A histidine on a loop of Ribonuclease 3 from Cyanophyceae sat at the center of the site studied here, with side chains of a nanobody (VHH) binder gathered around it.

Target sequence: MAKLPMLKSAALRRQALTHRSLPNHNERLEFIGDGILQGVVTSLLSQRYPTYSEGRLTKERAKFVSNKALAKVAKRFHIEQQLHLSPVAEKQGCRTNYRILSGAVEALIGAYFIDSGHNYTAAEKVVRKLLNL

Starting nanobody: QVQLQESGGGLVQPGGSLRLSCAASGDVSSIWSLGWYRQSPGKQRELVATITSDGRRNHVYSVKGRFTISRENAKNAWYLQMNSLKPEDTGVYYCHAVLFTFDDSWGQGTQVTVSS

Nothing here was measured: the structures were predicted, and each outcome came from comparing how the predicted interfaces scored. Residues are numbered sequentially along each chain, not by an antibody scheme.

That histidine, target H78, accepted or donated hydrogen bonds with binder S33, Y37 and H96. Nearby, the binder's first recognition loop, CDR1, placed W32 against the target, while CDR2 ran along target Q81 to H84. CDR3 covered a nonpolar patch around target F77 and paired its acidic residues with target R76 and K129.

## Variant 1: W32Y and F102T

The binder mutations W32Y and F102T together scored below the starting design. W32 had rested against target R13, I79 and Q82, and F102 against target F77, Y112, V126 and L130. Both replacements were smaller and more polar, so they probably buried less nonpolar surface. The variant could not be placed confidently on the target, leaving its new contacts unknown.

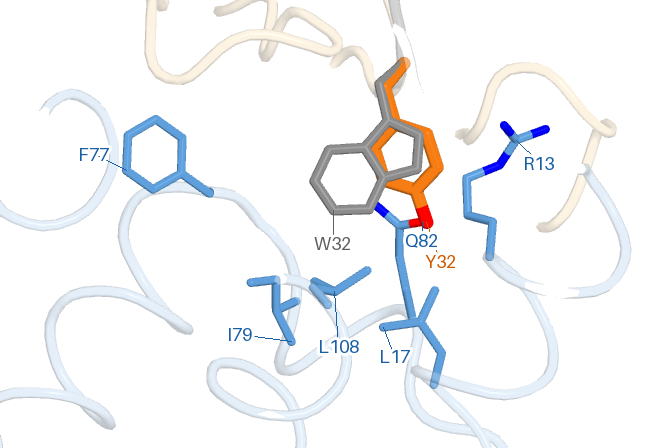
Binder W32Y is overlaid on the earlier pose near target R13, I79 and Q82, with the old side chain gray, the new one orange and target residues blue. Only one of the repeated predictions is pictured each time, with dashes for its possible hydrogen bonds; the discussion ignores those that don't recur across predictions.

## Variant 2: D27E and L34T

Pairing D27E with L34T in CDR1 also gave a score below the start. D27 had made no consistent contact, and L34 only grazed target H78, so the old contacts did not explain the result. No reliable pose emerged, and one possibility is that L34 supported the binder's own fold.

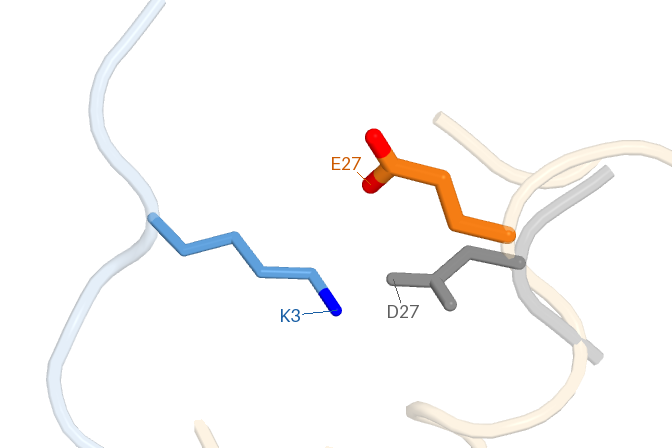
Binder D27E is shown on the earlier pose beside target K3.

## Variant 3: W32F and T101S

With W32F and T101S, the nanobody scored below the starting design. Phenylalanine kept an aromatic ring but offered less area to target R13, I79 and Q82. In CDR3, serine lacked a methyl group that T101 may have used against target L4. Even these conservative mutations left the pose uncertain.

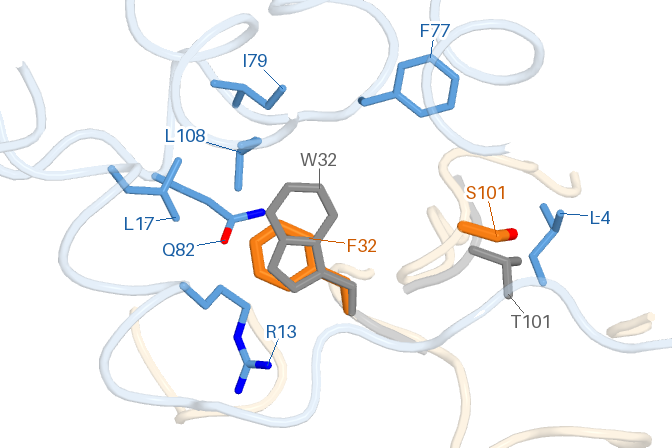
Binder W32F and T101S are superimposed on the earlier pose among target L4, R13, I79 and Q82.

## Variant 4: W32I and N58V

The variant carrying W32I and N58V came in below the start. Isoleucine replaced a broad, flat ring with a compact branch. In CDR2, N58 had touched target Q81 and hydrogen-bonded to its backbone, a bond that a valine side chain cannot make. Either loss could have mattered, and there was no dependable pose to inspect.

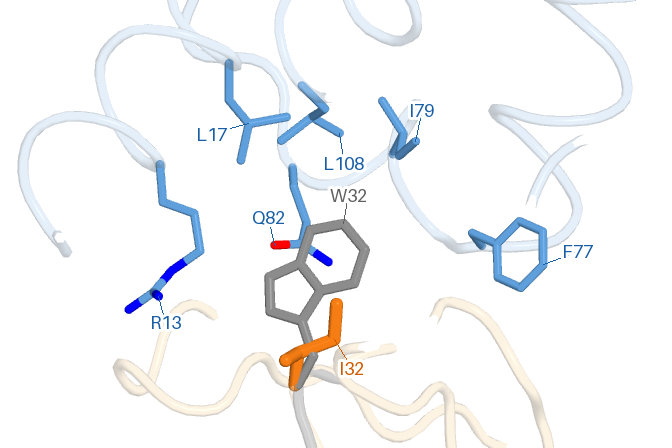
Binder W32I appears on the earlier pose with target R13, L17, I79 and Q82.

## Variant 5: S33T and T101D

S33T combined with T101D scored below the starting design. S33 had hydrogen-bonded to target H78, and although threonine kept the hydroxyl, its extra methyl may have crowded the ring. Aspartate put a charge where T101 had met target L4. The pose was unresolved, and this pair alone could not show which mutation was responsible.

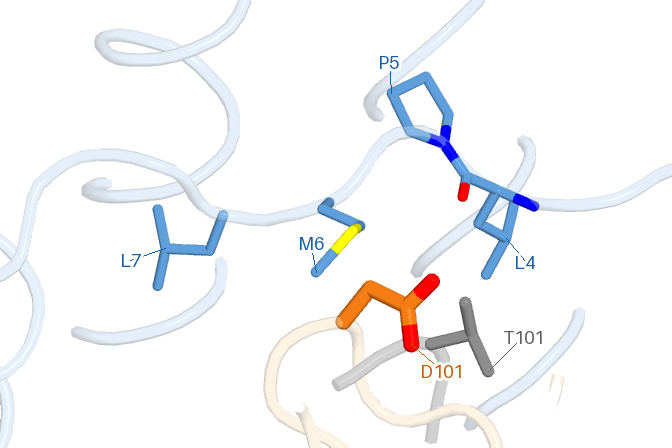
Binder T101D is shown beside target L4, P5, M6 and L7.

## Variant 6: G35I and D104N

Introducing G35I and D104N put the score below that of the start. G35 in CDR1 had lain just within reach of target H78, where a bulky side chain might not fit. D104 in CDR3 had formed a salt bridge with target R76, which neutral asparagine could not preserve. Without a trustworthy pose, both explanations remained inferences.

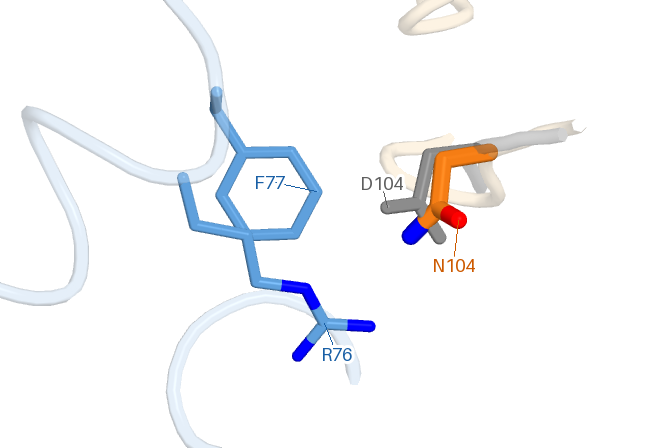
Binder D104N is laid onto the earlier pose next to target R76 and F77.

## Variant 7: V98L and F102Y

Two CDR3 mutations, V98L and F102Y, scored below the starting design. V98 had fitted against target F77 and H78, and F102 against the largely nonpolar patch that included target V126 and L130. Leucine added bulk, and tyrosine added a hydroxyl that is costly to bury without a partner. The variant found no convincing placement, perhaps because the original fit was already snug.

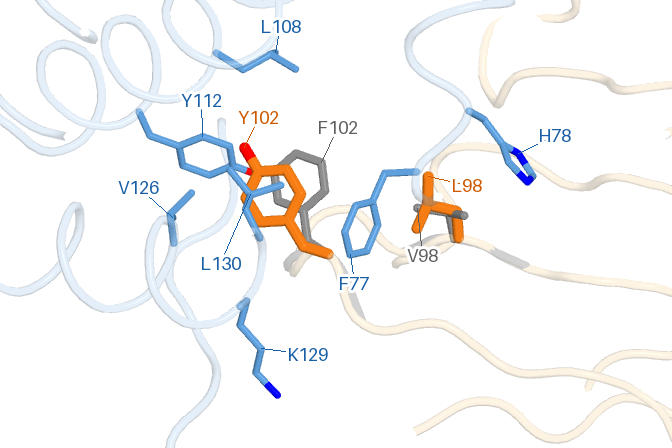
Binder F102Y and V98L are overlaid on the earlier pose near target F77, H78, V126 and L130.

## Variant 8: W32L and V98L

W32L with V98L likewise landed below the start. Leucine kept both positions hydrophobic but changed the shapes offered to target R13, I79 and Q82 on one side and target F77 and H78 on the other. The prediction settled on no clear pose, which suggested that hydrophobicity alone was not enough.

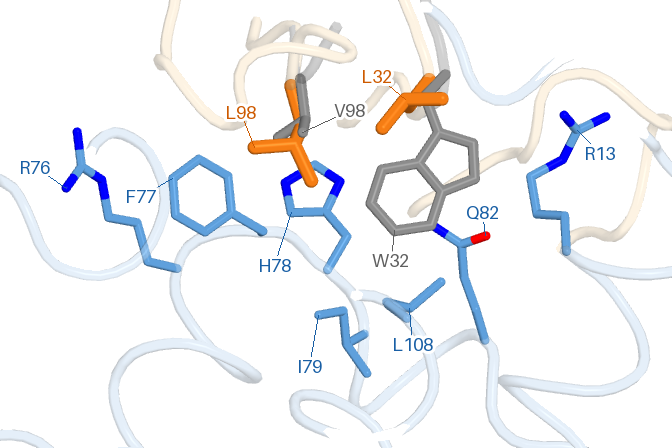
Binder W32L and V98L are set on the earlier pose among target R13, F77, H78 and Q82.

## Variant 9: S30R and F102Y

The score for S30R plus F102Y was below the starting design's. S30 in CDR1 had no stable partner to lose, though arginine brought positive charge toward a site already rich in it. Tyrosine again added a hydroxyl where F102 had met target F77 and V126. Neither F102Y variant gave a reliable pose, casting suspicion on that mutation without isolating it.

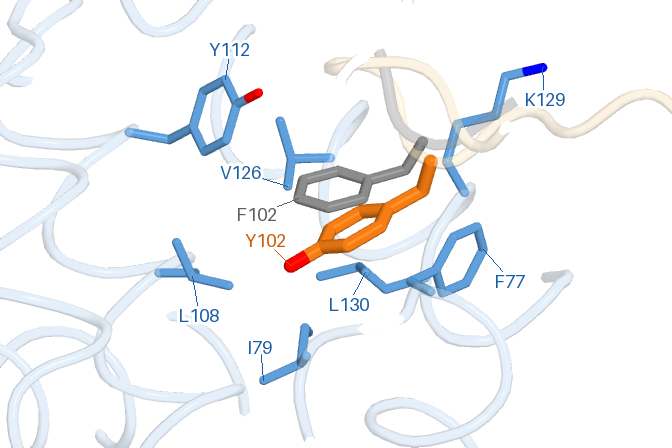
Binder F102Y is drawn on the earlier pose with target F77, Y112, V126 and L130.

## Variant 10: G35P and D103K

Together, G35P and D103K scored below the start. D103 in CDR3 had formed a salt bridge with target K129, so lysine probably turned attraction into repulsion. Proline, replacing a glycine that only brushed target H78, may also have strained the backbone. The resulting complex was too uncertain to tell.

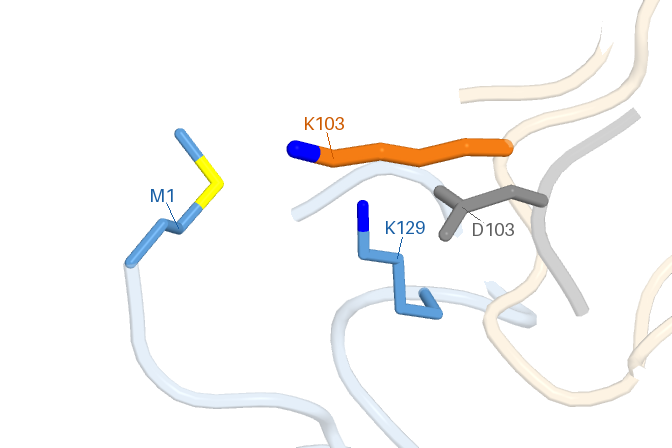
Binder D103K is superimposed on the earlier pose near target M1 and K129.

## Variant 11: W32N and H96Y

A variant with W32N and H96Y fell below the starting design. Small, polar asparagine could offer little of the surface that W32 had laid against target R13, I79 and Q82. H96 in CDR3 had touched and hydrogen-bonded to target H78, and the longer tyrosine probably could not match that geometry. No new contacts could be assigned with confidence.

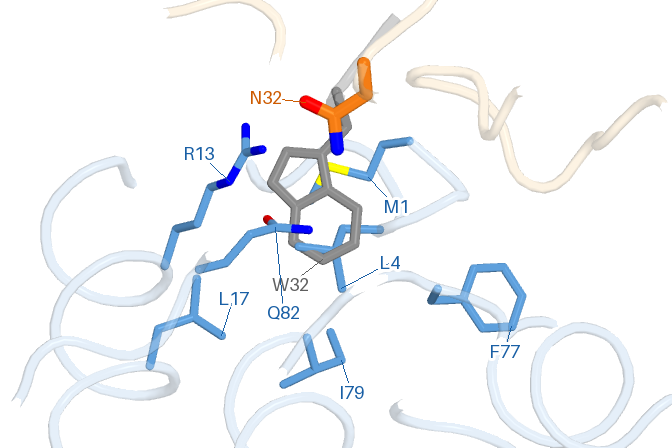
Binder W32N is shown with target R13, L17, F77, I79 and Q82.

## Variant 12: S33N and T101L

S33N and T101L yielded a score below the start. Leucine was chemically a reasonable neighbor for target L4, which T101 had contacted, but the pose became unreliable. Asparagine, like threonine before it, enlarged the serine that had bonded to target H78. Both results were consistent with limited room there, though each involved a second mutation.

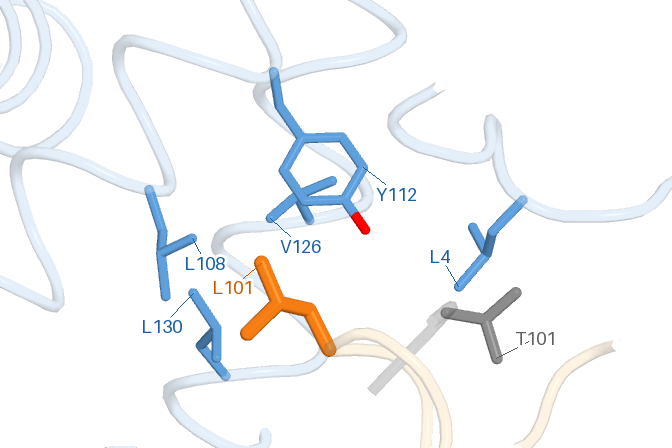
Binder T101L appears on the earlier pose with target L4, Y112, V126 and L130.

## Variant 13: L34Y and V98L

When L34Y accompanied V98L, the design scored below the start. Both mutations added bulk near target H78, which L34 had skimmed and V98 had contacted along with target F77. Every variant containing V98L had now lacked a clear pose, suggesting that valine fitted better, although V98L was never tested alone.

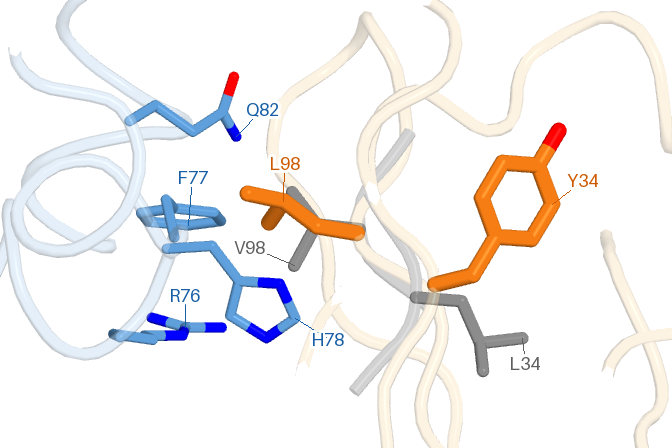
Binder V98L and L34Y are overlaid on the earlier pose beside target R76, F77, H78 and Q82.

## Variant 14: R56E and D103N

The combination of R56E and D103N scored below the starting design. R56 in CDR2 had hydrogen-bonded to target H84 and the backbone of target Q82 and L83, while lying near the like-charged target R95. Glutamate might have eased that repulsion but could not donate those bonds, and D103N removed the charge paired with target K129. No dependable pose showed how these effects balanced.

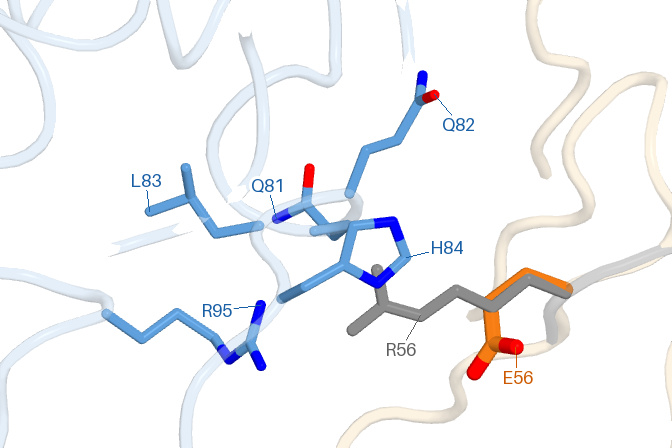
Binder R56E is laid onto the earlier pose near target Q82, L83, H84 and R95.

## Variant 15: D54E and T101D

D54E with T101D scored above the start, and both mutations were carried forward in the best design so far. Position 54 in CDR2 had no persistent contact before or after, and D101 lay against target L4 as threonine had. Elsewhere, target Y112 lost its hydrogen bond to the backbone of binder F100 and its contact with binder F102.

These contacts did not explain the gain, though added negative charge may have suited the basic site. T101D had also appeared in variant 5, so its companion mutation evidently mattered.

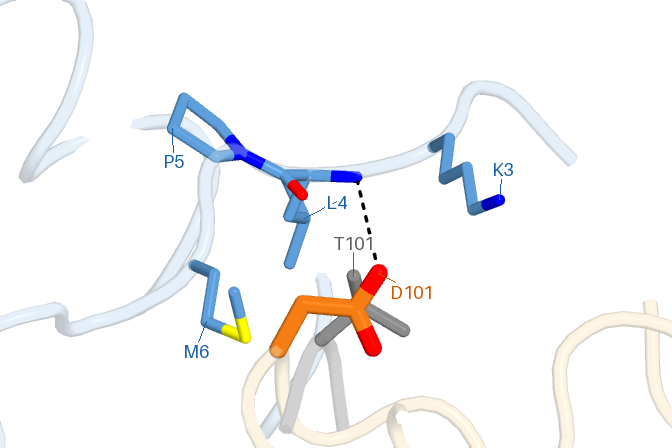
Binder T101D is shown alongside target K3, L4, P5 and M6.

## Variant 16: D27W and T52S

Adding D27W and T52S sent the score far below the best design so far, and neither was kept. In that design, binder D27 had formed a salt bridge with target K3, which tryptophan could not maintain. T52 in CDR2 had leaned on target Q82, and serine offered less surface. Either change might account for the loss of a well-defined pose.

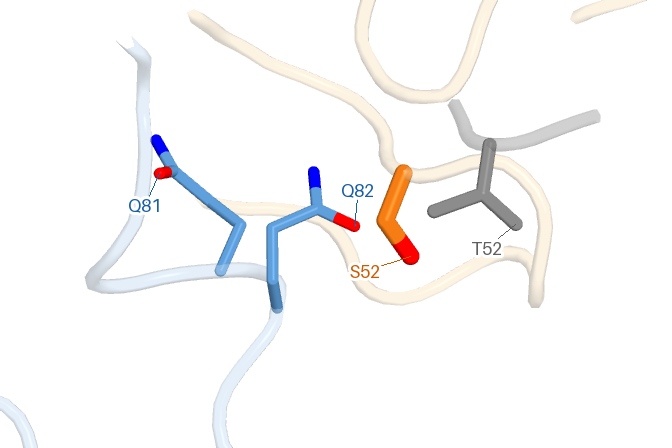
Binder T52S is shown next to target Q81 and Q82.

## Variant 17: T50V and R56H

The CDR2 mutations T50V and R56H scored far above the best design so far and were carried forward with D54E and T101D. T50 had touched target H78 and Q81, whereas V50 touched H78 and Q82. H56 held no regular contact, giving up arginine's backbone bonds to target Q82 and L83 but also its closeness to target R95.

Elsewhere, binder S30 gained contact with target M6, and binder W32 with target R13 and L108. The hydrogen bond from binder Y37 to target H78 disappeared, as did the salt bridge from binder D103 to target K129. A less polar neighbor for H78 and reduced repulsion may have let the nanobody settle more favorably, but neither mutation could be credited alone.

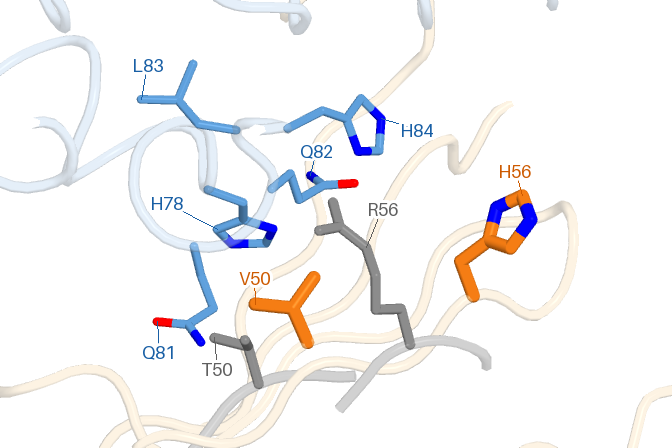
Binder R56H and T50V are shown with target H78, Q81, Q82, L83 and H84.

## Variant 18: W32F and F102D

With W32F and F102D, the score dropped far below the best design so far. W32 had been nestled against target R13, L17 and L108, and F102 among target L7, F77, L108, Y112, V126 and L130. A charged aspartate in that hydrophobic pocket was probably very costly, and the smaller ring at position 32 may have added to the loss. No credible pose remained.

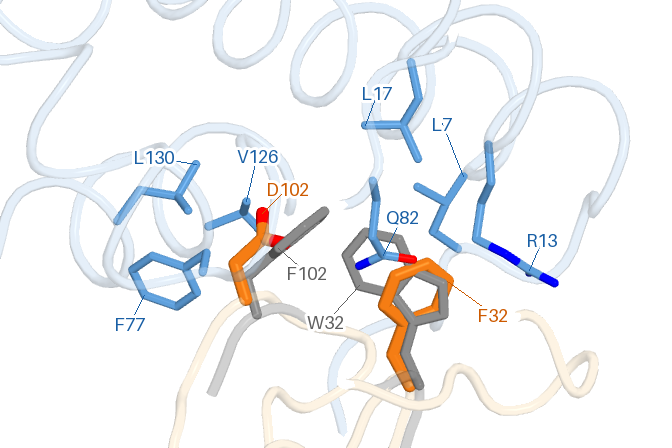
Binder F102D and W32F are overlaid on the earlier pose among target L7, R13, L17, F77, V126 and L130.

## What the predictions favored

Variant 17 was the best design overall. It carried T50V, D54E, R56H and T101D, scored far above the start and had a confidently predicted interface.

Final nanobody: QVQLQESGGGLVQPGGSLRLSCAASGDVSSIWSLGWYRQSPGKQRELVAVITSEGHRNHVYSVKGRFTISRENAKNAWYLQMNSLKPEDTGVYYCHAVLFDFDDSWGQGTQVTVSS

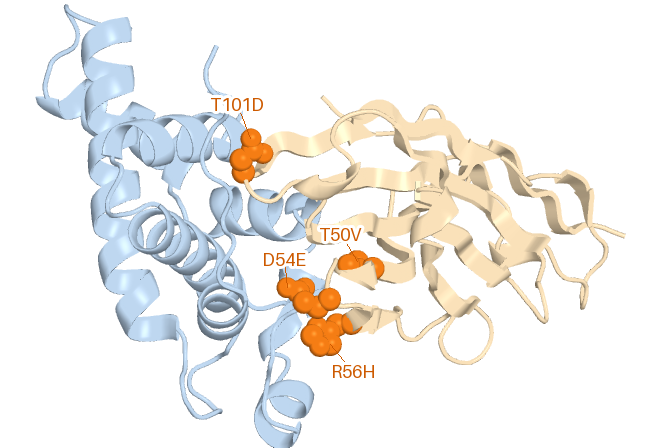
The whole final complex is shown with the target pale blue, the binder pale orange and the side chains that differ from the start as orange spheres.

The predictions favored two large aromatic anchors on the binder: W32 against target R13, L17 and L108, and F102 in the pocket around target F77, V126 and L130. Binder F100 added packing against target M6 and R13. Around target H78, the preferred design used binder S33 and H96 for hydrogen bonds and compact valines at positions 50 and 98 for packing.

Around this core, acidic binder residues met the target's basic ones. In the final model, binder D27, E54, D101 and D104 formed salt bridges with target K3, R13, K129 and R76, respectively. At binder position 56, the best design had histidine in place of an arginine that had sat near a like charge.

Because every mutation came in a pair, preferences at single positions remained inferences. Taken together, the predictions favored keeping both anchors and the acidic rim, and avoiding smaller residues at binder position 32, polar groups at 102 and extra bulk around target H78.